The target is 2-amino-4-hydroxy-6-hydroxymethyldihydropteridine pyrophosphokinase from unclassified Alphaproteobacteria.

Target sequence: MILIAIGSNLPHPVLGTPVEVCLTALETISKRGCEVTGCSRWYRSSPIDATGQPDYVNGMISVQSSLSPPALLRELHKIEAGFGRRRTVPNAARILDLDIIAYHEVISKGDPPPILPHPRMSKRAFVLLPLLDIAPDWVHPDSGIAGSELLEALSNDQVCQPITI

Starting minibinder sequence: MEINKKDVVKAAKKYDKKYGDEGEKFTEEEIEEILEKLQDSGFEFDDEEDLFLLIAVVKVERKLKK

Folding the sequences together gives this model.
């Protein structure tokens, strides 16, 4: 199972709200040769450490792809670049974030990128909640810990709730 | 890169040439709408390839609203 996280917290001048950006990104991935086999609910999450930063919209998809992990990462980076970035914020923040969360049972230290599974997935409700929507029996290939156990281990201070669409 | 009408027109024509039989061509009104929204936004792209990808993404988005 290949798992890709989709996230956005800024409106796009042409494409609209973060929800609309995420939905468009999902369909763009599909049209570029990744067959989408599952899609989570969409979640609204609050950034913990960023004063004044807007809430994120987050989701997870599963795909079929013949691309290797590095080739898939390069394709996702191209898609992100097509969504553009805002010049008016420091460091020209991206509108869309796409991350490879897991690539089957592959464990990689990132030589070449990406690191697999994603090194920070185990601590993020905005990854684990949508992941469990589409893969409730998922097991971390390195630790052997179930995704449900990883979620239960999180502190209660992460705000991440399904969006009613 | 800064975005002007010629860049958007060039990207739209490239898209229509590559995928025109699969969907409707970009209208002049659509091109002007995209340009207007981008010029006022403070948005940037690294190169013409990224702008072409945006044009492809816009067609995807418009099909979703169908």

All structures and binding effects here are computed rather than measured, and they may be mistaken.

What happens when the binder's Glu44 is mutated to Leu? This loop residue forms a backbone hydrogen bond with the target's Arg85 and a salt bridge with Arg87. Predicted binding is reduced, and the variant cannot be placed reliably on the target. Leucine has no charge to offer Arg87, so the lost salt bridge is the likely cause.

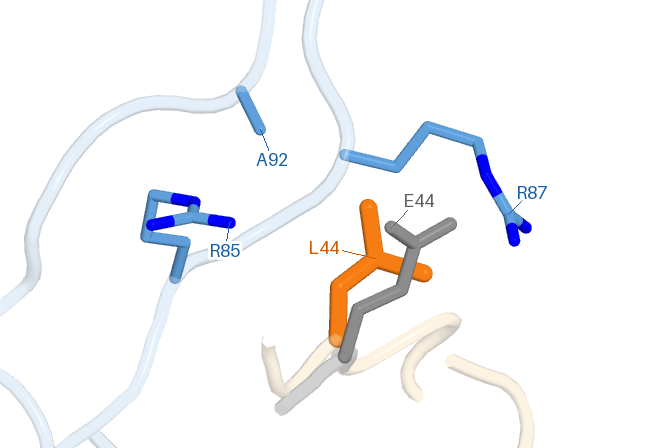
Glu44 to Leu near the target's Arg85 and Arg87, with the old side chain in gray, the new one in orange and target residues in blue. In every panel, a dashed line is a polar contact in that particular model; the text counts only contacts that most of the models share.

How does the starting design respond to Phe43 to Gln? The ring sits in the same binder loop, among the target's His12, Pro13, Gly84, Arg85, Arg86 and Ile95. The mutation is predicted to be deleterious, leaving no dependable bound structure. A flexible, polar glutamine probably cannot replace the broad surface that the ring presents to these residues.

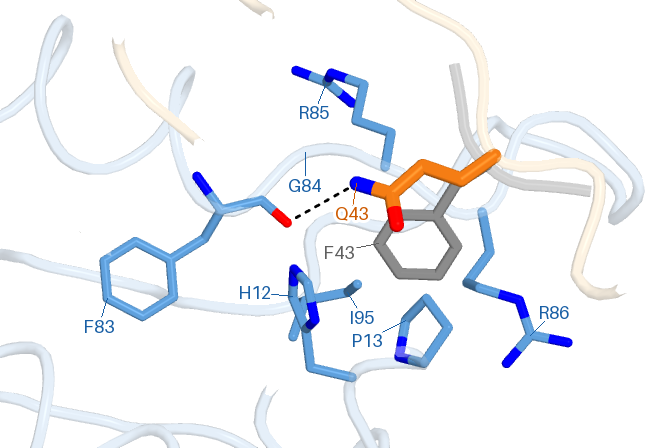
Phe43 to Gln, with target residues including His12, Pro13, Gly84 and Ile95.

What about Leu54 to His, in the binder's third helix? The leucine only grazes the target's His12 and Gly82. Predicted binding falls, and the binder's position becomes uncertain. Such light contacts explain little, though the leucine may support the binder's own fold in a way that a polar ring cannot.

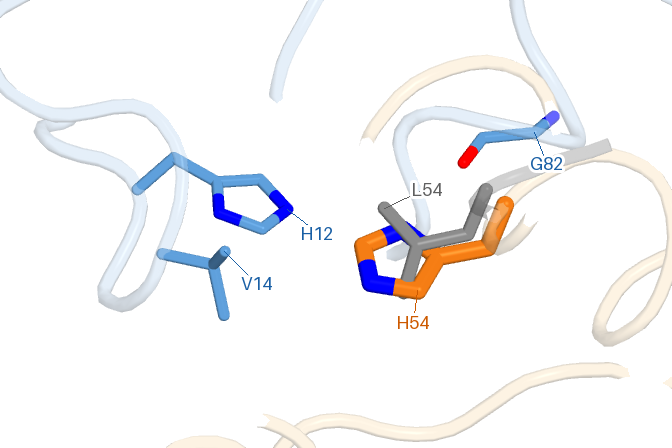
Leu54 to His beside the target's His12, Val14 and Gly82.

What comes of combining Asp50 to Ala with Val60 to Ile? Both lie in the binder's third helix, Asp50 against the target's Ala81 and Val60 against Glu27 and Lys31. The modelled interface improves, and this variant becomes the running best. Ala50 still meets Ala81, Ile60 additionally reaches Thr28, and the binder's Leu53 shifts from the target's Lys78 to Arg32. Alanine may suit its nonpolar neighbor better than a charge does, and isoleucine may fill more space, but the trial cannot apportion the credit.

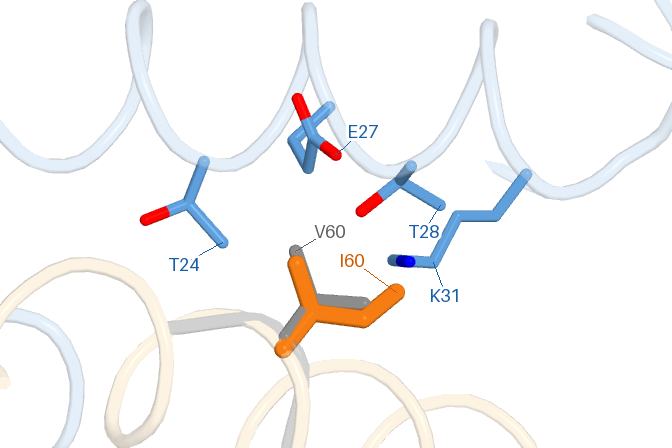
Val60 to Ile with the target's Thr24, Glu27, Thr28 and Lys31.

Does Leu64 to Gln change the running best? Near the end of the binder's third helix, the leucine rests against the target's Glu27. Predicted binding is essentially unchanged, and the mutation is not kept. Glutamine holds the same contact, while the binder's Val57 gains one with the target's Thr28. This position apparently accepts either a polar or a nonpolar side chain of moderate size.

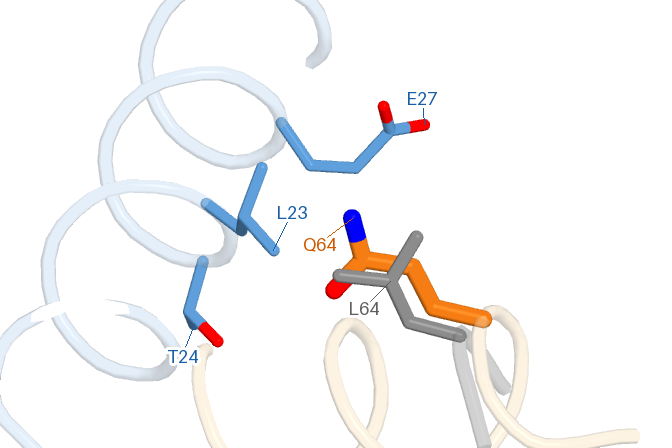
Leu64 to Gln near the target's Leu23, Thr24 and Glu27.

What is the effect of Ile60 to Phe? The binder's isoleucine lies against Glu27, Thr28 and Lys31 on a target helix. The modelled interface deteriorates sharply, and no convincing complex emerges. A space that accommodates valine or isoleucine is probably too shallow for a rigid aromatic ring.

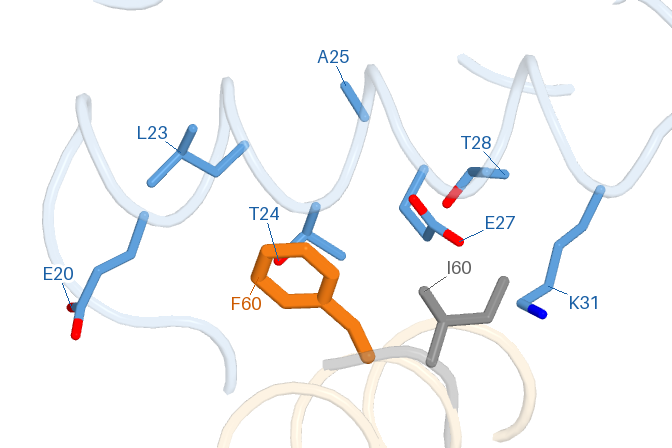
Ile60 to Phe, overlaid on the running best, with target residues including Thr24, Glu27, Thr28 and Lys31.

How does Asp16 to Asn fare? This residue belongs to the binder's first helix and has no consistent contact with the target. The mutation is predicted to be strongly deleterious, with the binding arrangement left unresolved. Interface contacts do not explain this. The negative charge might help stabilize the lysine-rich binder, but that is conjecture.

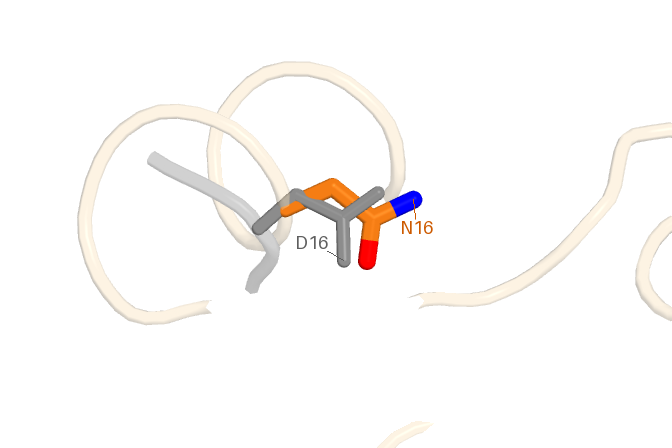
Asp16 to Asn, overlaid on the running best, with no target residue near enough to be drawn.

What if the binder's Leu64, still in contact with the target's Glu27, is mutated to Phe? Predicted binding is reduced. The ring keeps the contact with Glu27 and also reaches Leu23, so touching more of the target is no guarantee of a gain. Since leucine and glutamine perform alike here, the ring's bulk or rigidity is the likelier problem.

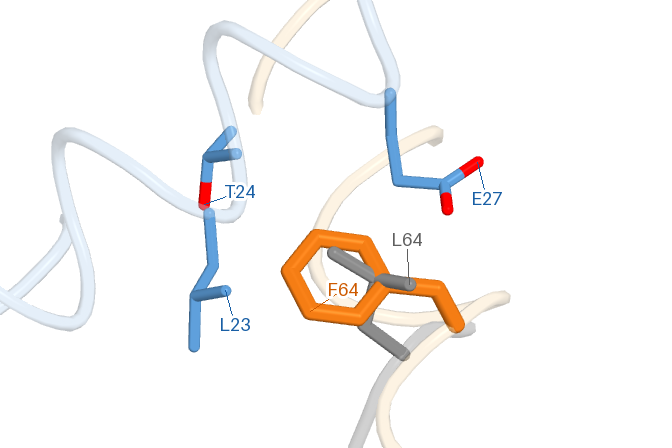
Leu64 to Phe alongside the target's Leu23, Thr24 and Glu27.

What follows from Phe45 to Lys? The phenylalanine, in the binder's loop, leans on the target's Gly84. Predicted binding drops steeply, and the binder finds no well-defined position. Lysine removes a hydrophobic group and brings positive charge near the target's arginine-rich strand, either of which could be responsible.

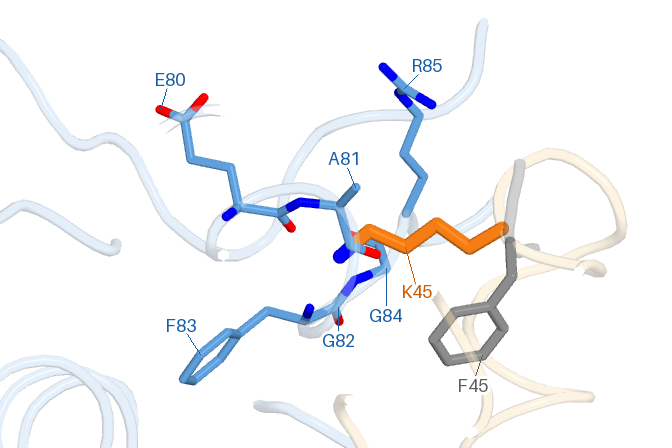
Phe45 to Lys, overlaid on the running best, with the target's Glu80 through Arg85.

How does Glu61 to Asn affect the complex? From the binder's third helix, the glutamate touches the target's Leu15 and Thr24. The modelled interface improves greatly, and Asn61 joins the running best. Asparagine keeps those contacts and forms hydrogen bonds with Thr24 and the Leu15 backbone, to which the binder's Lys65 now also bonds. Unlike glutamate, the short amide can both donate and accept hydrogen bonds, which probably lets it link the target's loop and helix. Removing a negative charge near the target's Glu20 may help too.

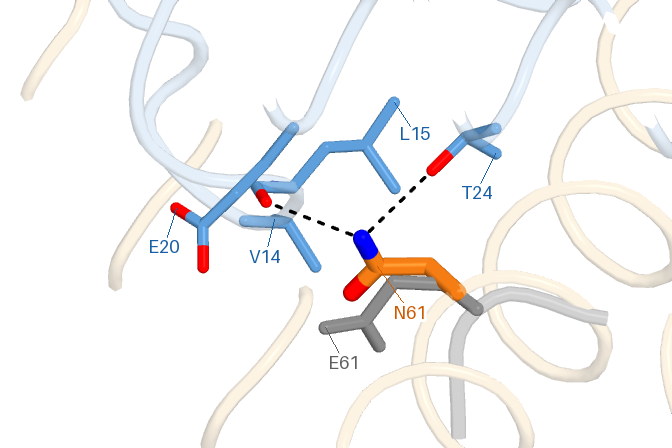
Glu61 to Asn among the target's Val14, Leu15, Glu20 and Thr24.

What do Ala50 to Arg and Leu53 to Glu do together? In the binder's third helix, Ala50 touches the target's Ala81 and Leu53 touches Arg32. The pair is predicted to be highly deleterious. Arg50 remains against Ala81, while Glu53 forms a salt bridge with Arg32 and contacts Lys78. The salt bridge may not repay the cost of putting charges where nonpolar groups sat, although neither mutation can be blamed individually.

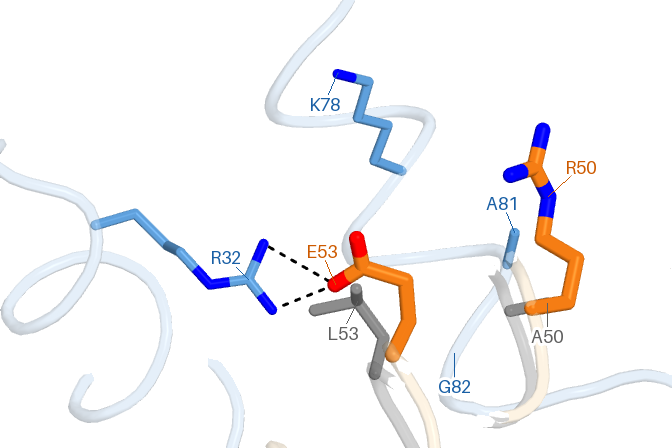
Ala50 to Arg and Leu53 to Glu with the target's Arg32, Lys78, Ala81 and Gly82.

Where does Phe45 to Ile lead? In the running best, this binder loop residue still lies against the target's Gly84. Predicted binding is improved, and the mutation is carried forward. Isoleucine itself only brushes Ala81 and Gly82, but its neighbors adjust: the binder's Ser41 gains a backbone hydrogen bond to the target's Arg86, and Phe43 trades Arg85 and Arg86 for Phe83. A smaller side chain that remains hydrophobic seems to let the loop settle more favorably.

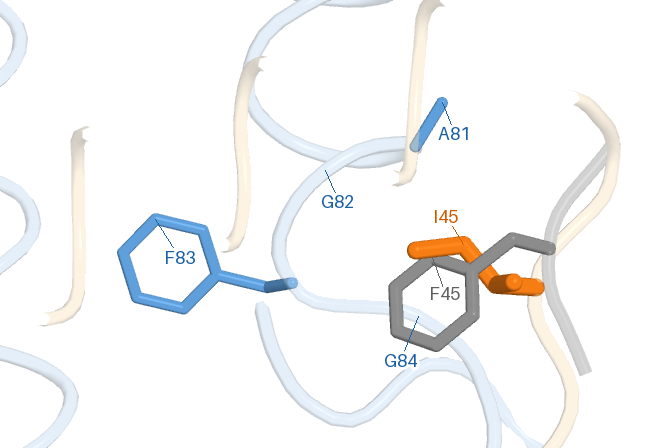
Phe45 to Ile beside the target's Ala81, Gly82, Phe83 and Gly84.

What does Phe43 to Tyr bring? The binder's ring now nestles among the target's His12, Pro13, Phe83, Gly84 and Ile95. The mutation is predicted to be about neutral, so Phe43 stays. Tyrosine preserves these contacts and adds hydrogen bonds to His12 and the Phe83 backbone, but the binder's Ser41 loses its hold on the target's Pro13 and Arg86. Gains and losses may cancel. Taken with the glutamine trial, this suggests that the aromatic ring is what matters.

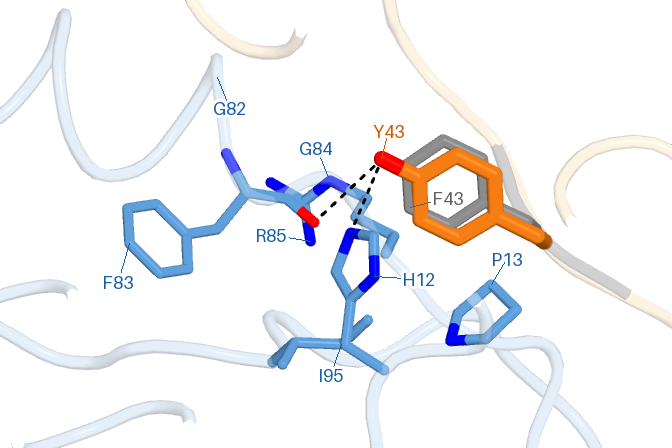
Phe43 to Tyr, with target residues including His12, Pro13, Phe83, Gly84 and Ile95.

What results from pairing Leu54 to Val with Asn61 to Arg in the binder's third helix? Leu54 makes glancing contact with the target's His12 and Gly82, while Asn61 hydrogen-bonds to Thr24 and the Leu15 backbone. Predicted binding is much reduced, and no trustworthy complex is obtained. Arginine is probably too long to reproduce the asparagine's bonds, but valine is also a poorer helix former than leucine, and the two effects cannot be separated.

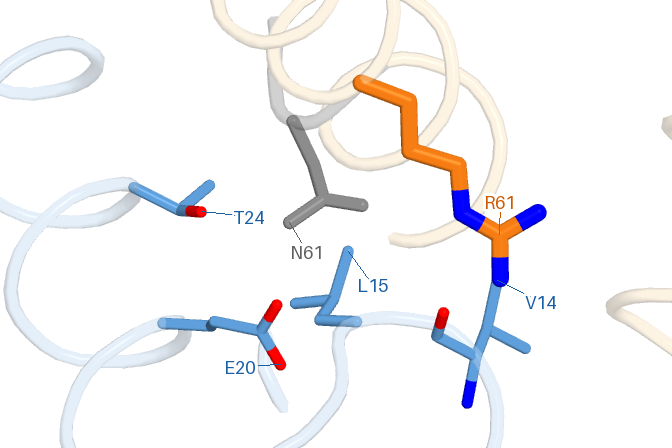
Asn61 to Arg, overlaid on the running best, with the target's Val14, Leu15, Glu20 and Thr24.

How does the interface respond to Ser41 to Glu? This serine in the binder's loop touches the target's Pro13 and makes a backbone hydrogen bond with Arg86. The modelled interface deteriorates. Glutamate keeps the Pro13 contact and forms a salt bridge with Arg86, but the hydrogen bond disappears. A small residue that holds the loop close may be worth more than a flexible charge pair.

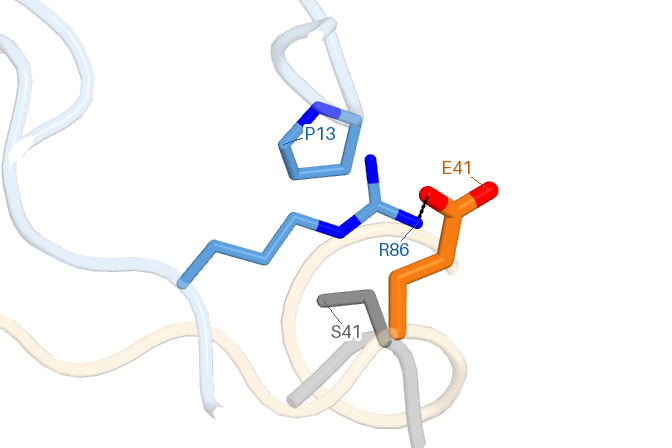
Ser41 to Glu with the target's Pro13 and Arg86.

What happens with Ile45 to His? The isoleucine, in the binder's loop, has only faint contact with the target's Ala81 and Gly82. There is a large loss of predicted binding, and the binder's placement becomes doubtful. Size alone is an unlikely reason, since the larger phenylalanine is tolerated. With lysine also faring badly, the position appears to need a hydrophobic residue, perhaps to anchor the loop against the rest of the binder.

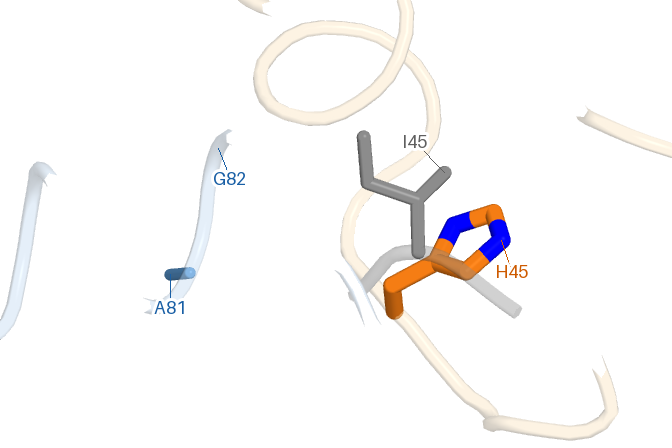
Ile45 to His, overlaid on the running best, near the target's Ala81 and Gly82.

What is the consequence of Ala50 to Gln? Early in the binder's third helix, the alanine sits against the target's Ala81. The mutation is predicted to be deleterious. Glutamine retains that contact, and elsewhere the binder's Glu44 gains a salt bridge with the target's Arg85 while Leu64 reaches Leu23, so the contacts do not account for the loss. A small nonpolar side chain may simply fit best here, which agrees with the paired trials involving this position.

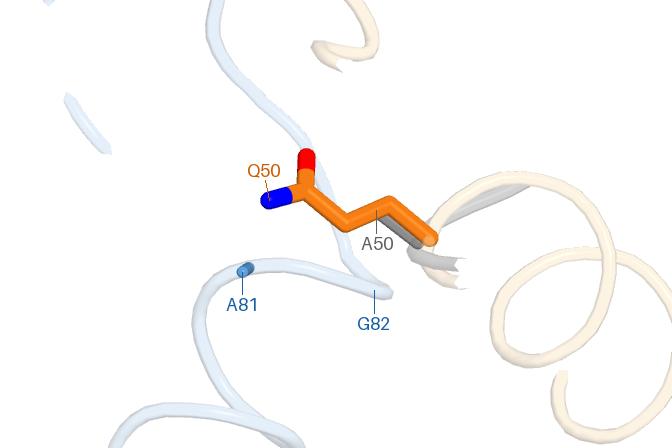
Ala50 to Gln next to the target's Ala81 and Gly82.

The best design overall carries Phe45 to Ile, Asp50 to Ala, Val60 to Ile and Glu61 to Asn. Its predicted binding is greatly improved over the start, and its interface is modelled with confidence.

Final sequence: MEINKKDVVKAAKKYDKKYGDEGEKFTEEEIEEILEKLQDSGFEIDDEEALFLLIAVVKINRKLKK

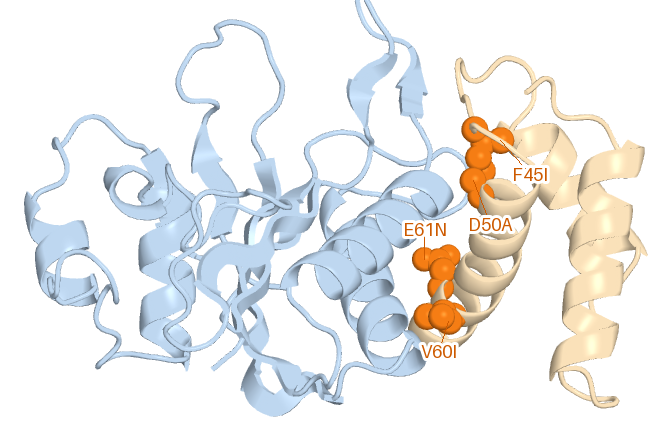
The final complex, with the target in pale blue, the binder in pale orange and the side chains that differ from the start as orange spheres.

For this target, the predictions favor a binder loop whose backbone pairs with the strand from Arg85 to Arg87. That loop does best with a small serine at 41, an aromatic ring at 43 among the target's His12, Pro13, Phe83 and Ile95, a glutamate at 44 facing Arg87, and a hydrophobic residue at 45, preferably isoleucine.

In the binder's third helix, the clearest predicted gain comes from asparagine at 61, bonded to the target's Thr24 and Leu15 backbone. The predictions also favor alanine at 50 together with isoleucine at 60, retaining the leucines at 53 and 54, and either leucine or glutamine at 64.

They argue against glutamine at 43 or 50, leucine at 44, polar or charged residues at 45, histidine at 54, phenylalanine at 60 or 64, and replacing the binder's distant Asp16 with asparagine. They also disfavor giving up a backbone hydrogen bond or nonpolar contact merely to gain a salt bridge with one of the target's arginines.